Target, a DUF1433 domain-containing protein from Bacillaceae (possibly a single domain of it): MNQQTYDDETIQKAMETAESYLKNNYKDIQSVEFDDKDFTSPMGGFLVTGKINGTAKFSVSMDNNFRVGSLGRGHGFPEEKDECKDKTCDY

Starting antibody Fv: VH: EVQLVQSGAEVKKPGASVKVSCKASGYTFTDYDMHWVRQAPGQGLEWIGYIIPRFGLSTYRRKFQGRVTMTADTSTSTVYMELSSLRSEDTAVYYCARVLPPSGFGFYFGYWGQGTLVTVSS VL: DVQVTQSPSSLSASVGDRVTITCRSSQSLLYSNGKNYLSWYLHKPGKAPQLLIYEASTRASGVPDRFSGSGSGTDFTLTISSLQPEDFATYYCQQYVDIKLTFGQGTKVEIK

Predicted starting complex, target first:
């Protein structure tokens, strides 16, 4: 797999996609803080990490088309919205 | 050479908890998600959820949210799945399963543990 | 839920027969990258499931070429071109277009 070079606008879109994914699928997302690090993946795509509501950790991976492929939720993560509990809601 | 070796069979009473282990070898433990899938007697395969060992972060199917906890010990390359408040319908063979592609690139399972029978009976 | 439904629930066949199993999804499994996020497994009692096909049509390593997968979107087929004695088992399709995975109900292939 070739490592890709991404411009700042593309990385910003990955961060916005991760935030949109979280806000559209979970209750009570009041803040999303991103870690201060490189979110690009050597395999291509993006691995966005951070905290929500100042406390709960997250990781969101996505491909070059900004499709979320993996979600990690830390302790204290809010519940999913009822309509999203068995199927990922649009983001 | 990839191997997933699970802990032995368990017999539990309703209301108890069970913790099943899955020791991985033959690959870089933190590069691949680990899933848990179960099969109750006479039923098909049912996905429970997964853990991302690099971060210790997880996602669970809704019906198990609140009763399941997955953890990873990177020093022993071992994943654990704990299921609490057991009911008779939790009687099943529980499998750990590793995805073929690296984390985030697909959820198809090329490597499986041997299975752990958990029996819940009064 | 993204539901995947298999047909038939069971079938009887003889060694040498061509066997076809279908899997229908409640929504498209085709993503914008051109890939269909569907896999097929073989499962025998007392053994772990075995991956046969992923991405609808890609045969997993070590899987005999008598197994093939086809289809796109919502309709998928697993074909066994000439059934062998070791192929009597239950077969499952599984979608991974959504990160909350689902398996089909299974198709049991029995000896006639």
């Amino acid at each position: 797999m070739n490592q890709q070079t991404y411009d700042d606008e593309t990385i910003q879109k990955a961060m916005e996609t991760a935030e949109s994914y979280l806000k559209n699928n979970y209750k009570d997302i009041q803040s999303v803080e991103f870690d201060d690090k490189d979110f690009t993946s050597p395999m291509g795509g993006f691995l966005v990490t951070g905290k929500i509501n100042g406390t709960a950790k997250f990781s969101v991976s996505m491909d070059n088309n900004f499709r979320v492929g993996s979600l990690g939720r830390g302790h204290g993560f809010p519940e999913e919205k009822d309509e999203c509990k068995d199927k990922t809601c649009d983001y | 050479e990839v191997q997933l070796v699970q802990s032995g069979a368990e017999v539990k009473k309703p209301g108890a908890s069970v913790k099943v282990s899955c020791k991985a070898s033959g690959y870089t433990f933190t590069d691949y998600d680990m899933h848990w899938v179960r099969q109750a007697p006479g039923q098909g395969l049912e996905w429970i959820g997964y853990i991302i060992p690099r971060f210790g972060l997880s996602t669970y199917r809704r019906k198990f949210q609140g009763r399941v906890t997955m953890t990873a010990d990177t020093s022993t390359s071992t994943v654990y799945m704990e299921l609490s408040s057991l009911r008779s319908e939790d009687t099943a063979v529980y499998y750990c399963a590793r995805v073929l592609p690296p984390s985030g690139f697909g959820f198809y399972f090329g490597y499986w543990g041997q299975g752990t029978l958990v029996t819940v009976s009064s | 839920d993204v539901q995947v439904t298999q047909s038939p629930s069971s079938l009887s066949a003889s060694v040498g027969d061509r066997v076809t199993i279908t899997c229908r999804s409640s929504q498209s499994l085709l993503y914008s990258n051109g890939k269909n996020y569907l896999s097929w497994y073989l499962h025998k009692p007392g053994k772990a499931p075995q991956l046969l096909i992923y991405e609808a049509s890609t045969r997993a390593s070590g899987v005999p070429d008598r197994f093939s997968g086809s289809g796109s979107g919502t309709d998928f087929t697993l074909t066994i071109s000439s059934l062998q004695p070791e192929d009597f088992a239950t077969y499952y399709c599984q979608q991974y277009v959504d990160i909350k995975l689902t398996f089909g109900q299974g198709t049991k292939v029995e000896i006639k």

The site centred on the target strands carrying L47, K57 to S61 and G69 to R73, flanked by loop residues M43 and R67 and the segment from E80 to T88. In the starting model, CDR-H2 lay against the strands, CDR-H3 reached M43 and S70, and VL met R67, G69 and the C-terminal segment. Residues are numbered sequentially along each chain. All structures and binding effects described here were computed, and none was measured experimentally.

## Design 1: VH R54K and G104Y

Together, VH R54K and G104Y were predicted to be advantageous over the starting design. Neither arginine nor lysine at position 54, in CDR-H2, made a persistent target contact. In CDR-H3, G104 had only grazed target S61, G69 and S70, whereas tyrosine packed against target S41, L47 and S61. A hydrogen bond from VL Q27 to target K87 was lost. The ring plausibly filled space left empty by glycine, although neither mutation was tested alone. Both were carried into the working design.

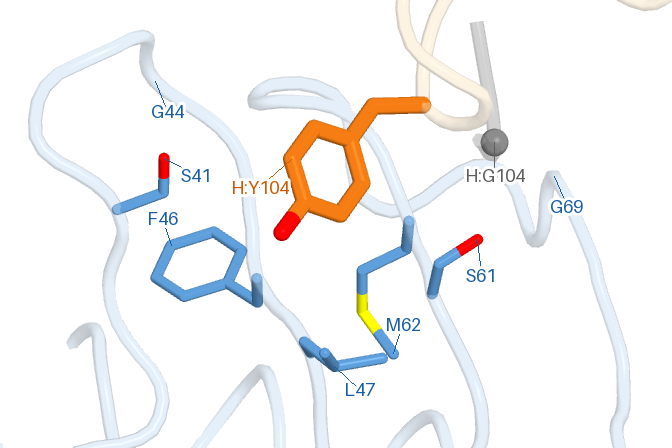
VH G104Y, with the old residue in gray, the new side chain in orange and target residues, including S41, L47 and S61, in blue. Here and below, any dashes link polar atoms that lie close in one sampled model; the text counts only contacts that most of the models share.

## Design 2: VH T59W

Adding VH T59W made the Fv more likely to bind, by the model. This CDR-H2 threonine had hydrogen-bonded to the backbone of target L71; tryptophan instead lay against target L71 and R73. Nearby, VL I99 shifted from target G69 to S70 and L71. An indole can cover both a leucine and the long arm of an arginine, and this burial probably outweighed the lost bond. The mutation was kept in the working design.

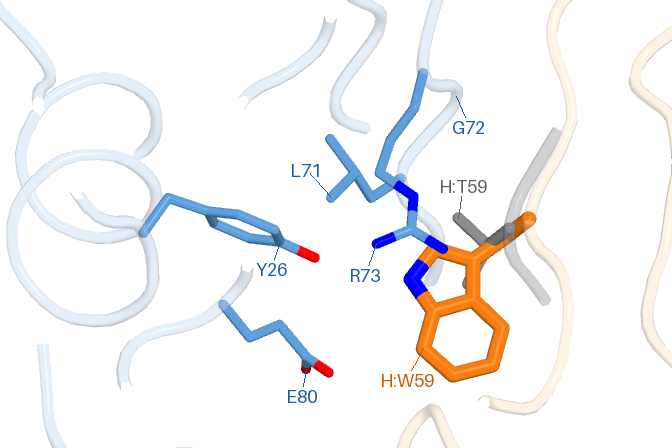
VH T59W with target Y26, L71, G72, R73 and E80.

## Design 3: VL V97F

VL V97F, in CDR-L3, was predicted to be tolerated, with no clear gain, and was not kept. Valine and phenylalanine both hydrogen-bonded to target R67 through their backbone, and VH P102 gained contact with target M43. The larger side chain found no partner of its own, which may explain the lack of effect.

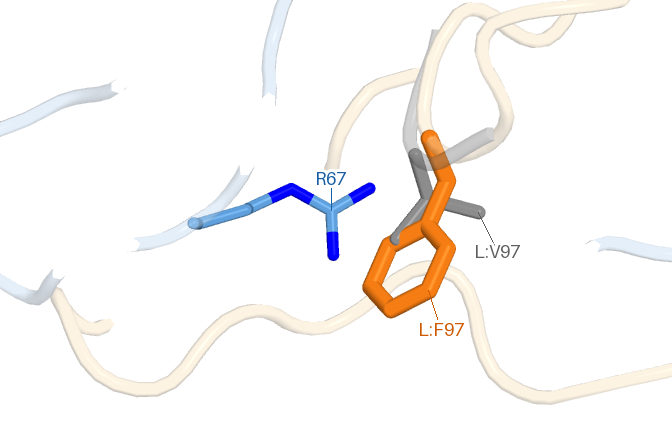
VL V97F beside target R67.

## Design 4: VL D98S

With VL D98S, the model rated the Fv less likely to bind than the working design. Serine preserved the hydrogen bond from this CDR-L3 position to target T88. Elsewhere, VL Y31 lost its bond to target D63 and VL I99 left target S70 and L71, while VH P102 met target M43. The local contact did not explain the decline, which may have involved the lost charge or a change in loop shape. Aspartate was retained.

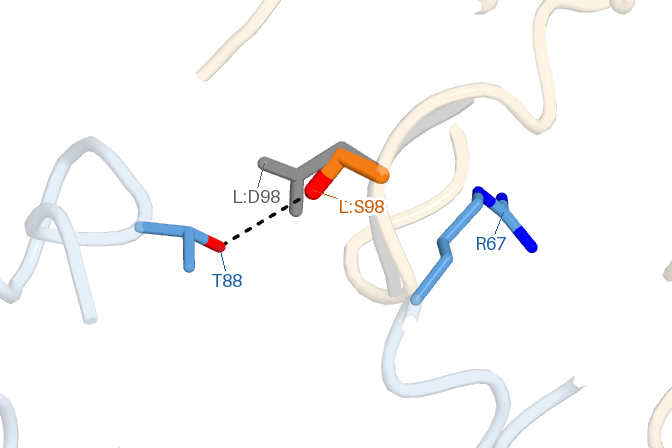
VL D98S with target R67 and T88.

## Design 5: VL N33Y

The CDR-L1 mutation VL N33Y left predicted binding essentially unchanged. Asparagine had only brushed target N65, whereas tyrosine packed against target D63 and N65 and hydrogen-bonded to the N64 backbone. VL S32 replaced VL Y31 as the hydrogen-bond partner of target D63. Extra contact with this polar loop may have done little more than repay the cost of displacing water. The mutation was not adopted.

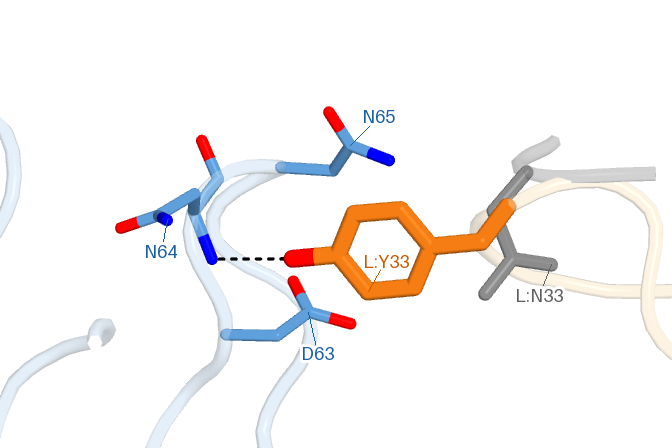
VL N33Y with target D63, N64 and N65.

## Design 6: VL I99L

VL I99L was tolerated in the prediction, but did not displace the working design. The CDR-L3 isoleucine had rested on target S70 and L71; leucine rested on target Y21, G69 and S70. The bond from VL Y31 to target D63 disappeared. The two isomers apparently offered comparable packing on overlapping patches.

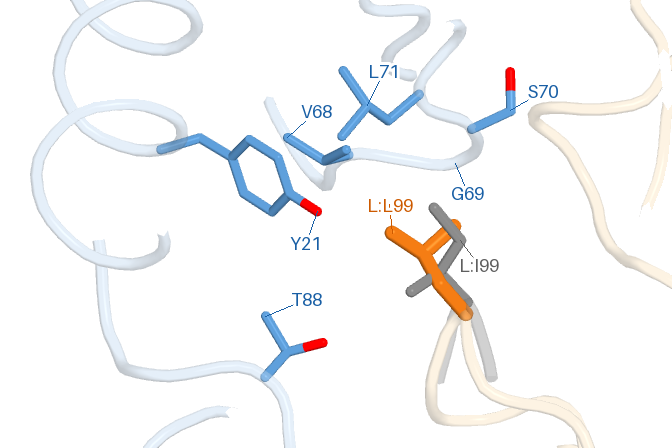
VL I99L among target residues including Y21, G69, S70 and L71.

## Design 7: VL N33L and V97D

The combination of VL N33L and V97D was predicted to be strongly damaging. Leucine in CDR-L1, like asparagine, scarcely reached target N65. Aspartate in CDR-L3 kept the backbone bond to target R67 and added a salt bridge to it, but neighbouring VL Y96 lost its own backbone bond to that arginine. A new carboxylate beside VL D98 may have carried a repulsion or desolvation cost, though the effects of the two mutations could not be separated. Both were discarded.

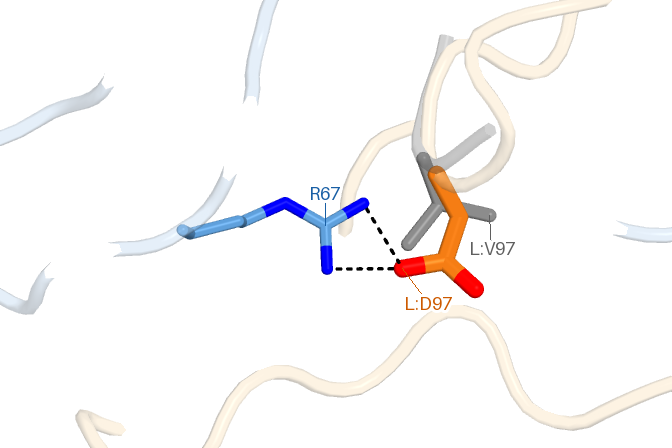
VL V97D beside target R67.

## Design 8: VH W59D

VH W59D made binding much less likely, by the model. Tryptophan's packing on target L71 and R73 gave way to a salt bridge with R73. Among other shifts, VL I99 left target L71 for G69, and VL K100 lost its bonds to the backbone of target C84 and K85. Taken with the earlier threonine, this suggested that the position benefited more from a broad nonpolar surface than from a small polar partner. Tryptophan stayed.

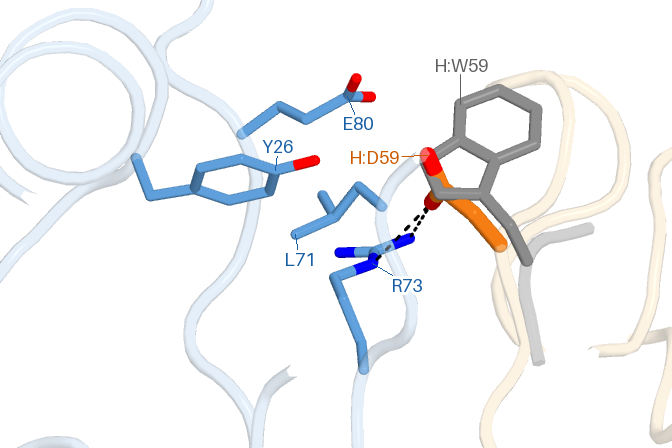
VH W59D with target Y26, L71, R73 and E80.

## Design 9: VH Y50W

In CDR-H2, VH Y50W was predicted to be severely damaging and was rejected. Like tyrosine, tryptophan packed against target S70 and L71 and hydrogen-bonded to the L71 backbone. VL I99 lost contact with target L71, while VL Y31 gained a bond to the backbone of target R67. These modest changes did not account for so large a drop; the bulkier ring may have crowded its neighbours.

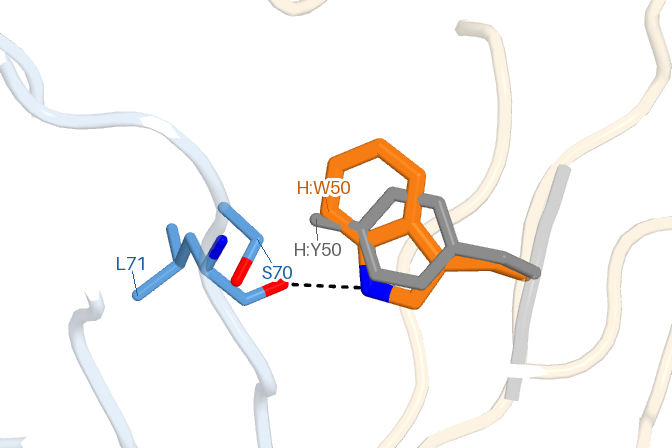
VH Y50W with target S70 and L71.

## Design 10: VL Y31Q

The Fv carrying VL Y31Q was, by the model, about as likely to bind as the working design. The CDR-L1 tyrosine had hydrogen-bonded to target D63 and packed against D63 and R67, whereas glutamine made only marginal contact with target R67. Those interactions therefore seemed to contribute little overall. With nothing gained, tyrosine remained.

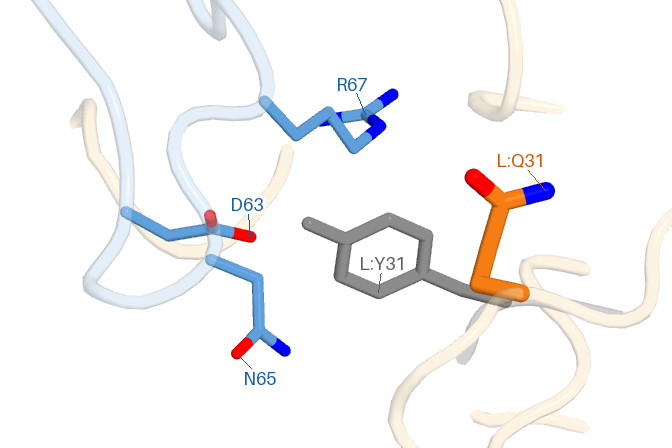
VL Y31Q with target D63, N65 and R67.

## Design 11: VH Y50N and F107H

Pairing VH Y50N with F107H was predicted to be damaging. Asparagine hardly reached target L71, giving up the tyrosine's packing and its bond to the target backbone. In CDR-H3, histidine kept the phenylalanine's contact with target S70 and added packing on target G69 and a bond to its backbone. VL I99 slid from target S70 and L71 to G69. Loss of the tyrosine was a plausible cause, but this design did not isolate it. Neither mutation was kept.

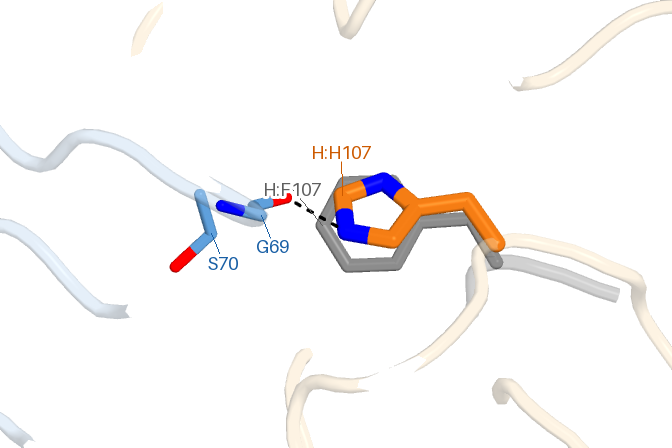
VH F107H with target G69 and S70.

## Design 12: VL V97L

VL V97L was predicted to be neutral and was not carried forward. The backbone bond from this position to target R67 persisted, as it had with phenylalanine, suggesting that the choice among these hydrophobic side chains mattered little. The bonds from VL Y31 to target D63 and from VL Y96 to target R67 were lost, while packing on target M43 and G69 was gained elsewhere.

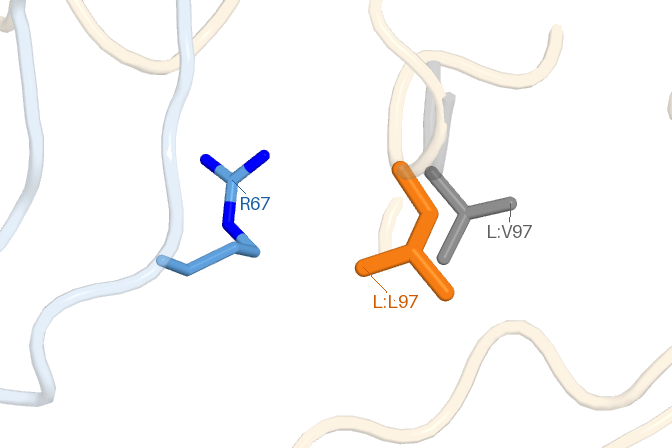
VL V97L beside target R67.

## Design 13: VL I99F

The model found VL I99F tolerated, without benefit. Phenylalanine covered target G69 and S70 in place of S70 and L71. CDR-H3 gained packing on target M43 and G69, while VH Y50 lost contact with target S70, and VL Y37 and Y96 lost their interactions with target R67. As with leucine, the position seemed to accommodate a different hydrophobic shape. The working design kept isoleucine.

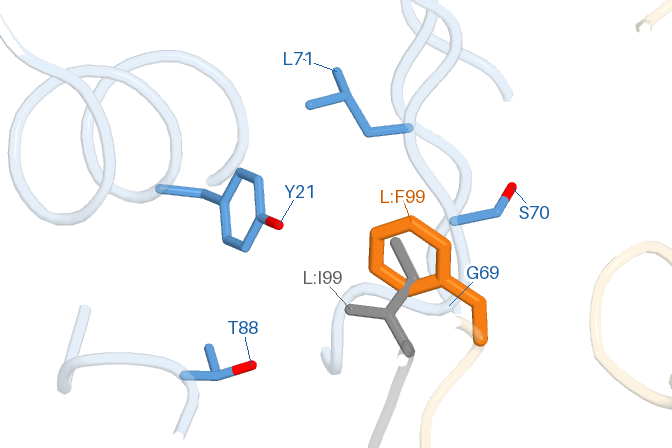
VL I99F with target Y21, G69, S70, L71 and T88.

## Design 14: VH Y50V

By the model, VH Y50V left the Fv far less likely to bind. Valine only skimmed target L71, losing the tyrosine's packing on S70 and L71, and its side chain could not form a hydrogen bond. VL I99 again moved off those target residues onto G69. Since both larger and smaller replacements fared poorly, tyrosine probably supplied a close fit in size as well as a well-placed hydroxyl. It was retained.

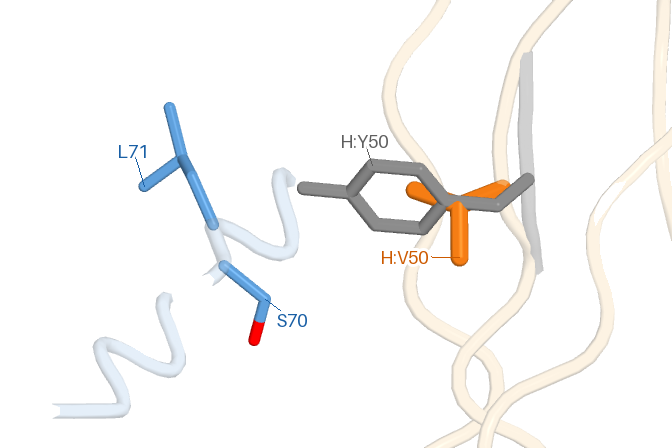
VH Y50V with target S70 and L71.

## Design 15: VL K100Q

VL K100Q, in CDR-L3, was predicted to be tolerated. Lysine had formed a salt bridge with target E80 and bonds to the backbone of target C84 and K85; glutamine kept only the K85 bond. Among other changes, VH D33 gained a bond to target S70, and VL I99 lost its packing on target S70 and L71. The salt bridge appeared dispensable, but the mutation offered no improvement and was not adopted.

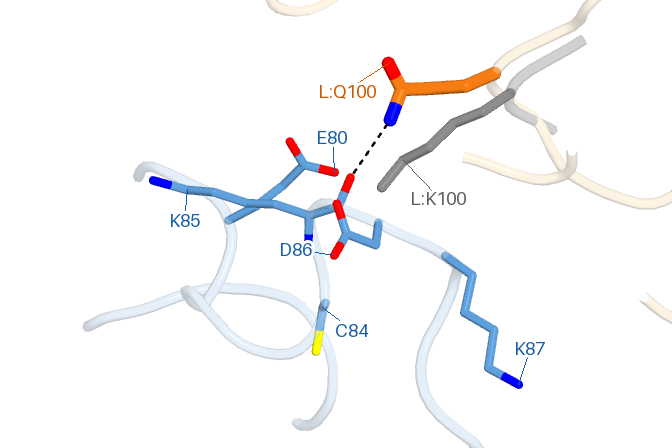
VL K100Q with target residues including E80, C84 and K85.

## Design 16: VL S32T

Predicted binding was little altered by VL S32T. Both residues at this CDR-L1 position lay at the limit of contact with target N65, so the added methyl group presumably had little to pack against. VH P102 gained contact with target M43. The working design was left as it was.

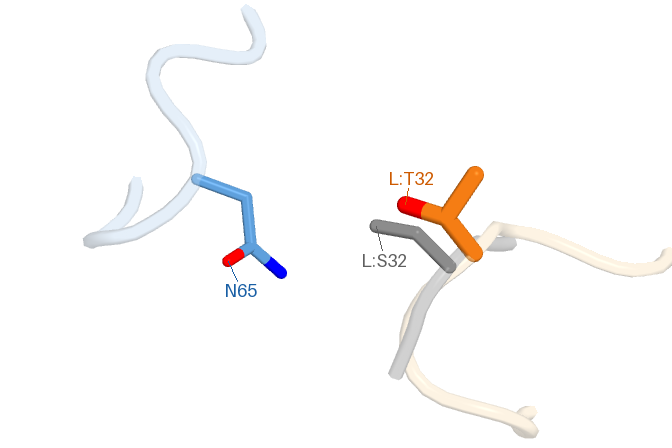
VL S32T beside target N65.

## Final design and preferences of the site

The best overall was design 2, carrying VH R54K, G104Y and T59W: VH: EVQLVQSGAEVKKPGASVKVSCKASGYTFTDYDMHWVRQAPGQGLEWIGYIIPKFGLSWYRRKFQGRVTMTADTSTSTVYMELSSLRSEDTAVYYCARVLPPSYFGFYFGYWGQGTLVTVSS VL: DVQVTQSPSSLSASVGDRVTITCRSSQSLLYSNGKNYLSWYLHKPGKAPQLLIYEASTRASGVPDRFSGSGSGTDFTLTISSLQPEDFATYYCQQYVDIKLTFGQGTKVEIK

By the model, it was far more likely to bind than the starting Fv, and its interface was predicted with confidence. In this complex, VH Y104 hydrogen-bonded to target S41 and the G44 backbone, and packed against target G44, S61 and M62.

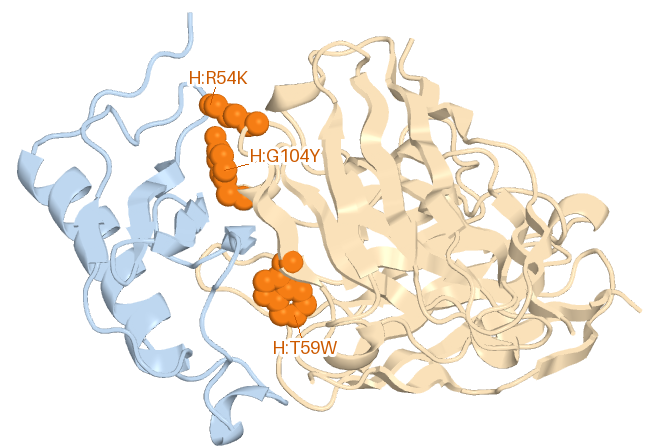
The final complex, with the target in pale blue, the Fv in pale orange and the side chains that differ from the start as orange spheres.

The predictions favored aromatic packing on the target strand from S70 to R73: tyrosine at VH 50, bonded to the target L71 backbone, and tryptophan at VH 59, covering target L71 and R73. They also favored tyrosine at VH 104, near target S41 and S61, although it was introduced only alongside VH R54K. VH F55, L57 and S58 lined the same strands but were not varied.

In VL, aspartate was preferred over serine at 98. Positions 97 and 99 accepted other hydrophobic side chains, and the single mutations at 31, 32, 33 and 100 made little difference. The predictions argued against enlarging or shrinking VH Y50, placing a small polar residue at VH 59, or combining VL N33L with V97D. Both designs that added a salt bridge to target R67 or R73 were predicted to bind far less well, so charge pairing alone was a poor guide at this site.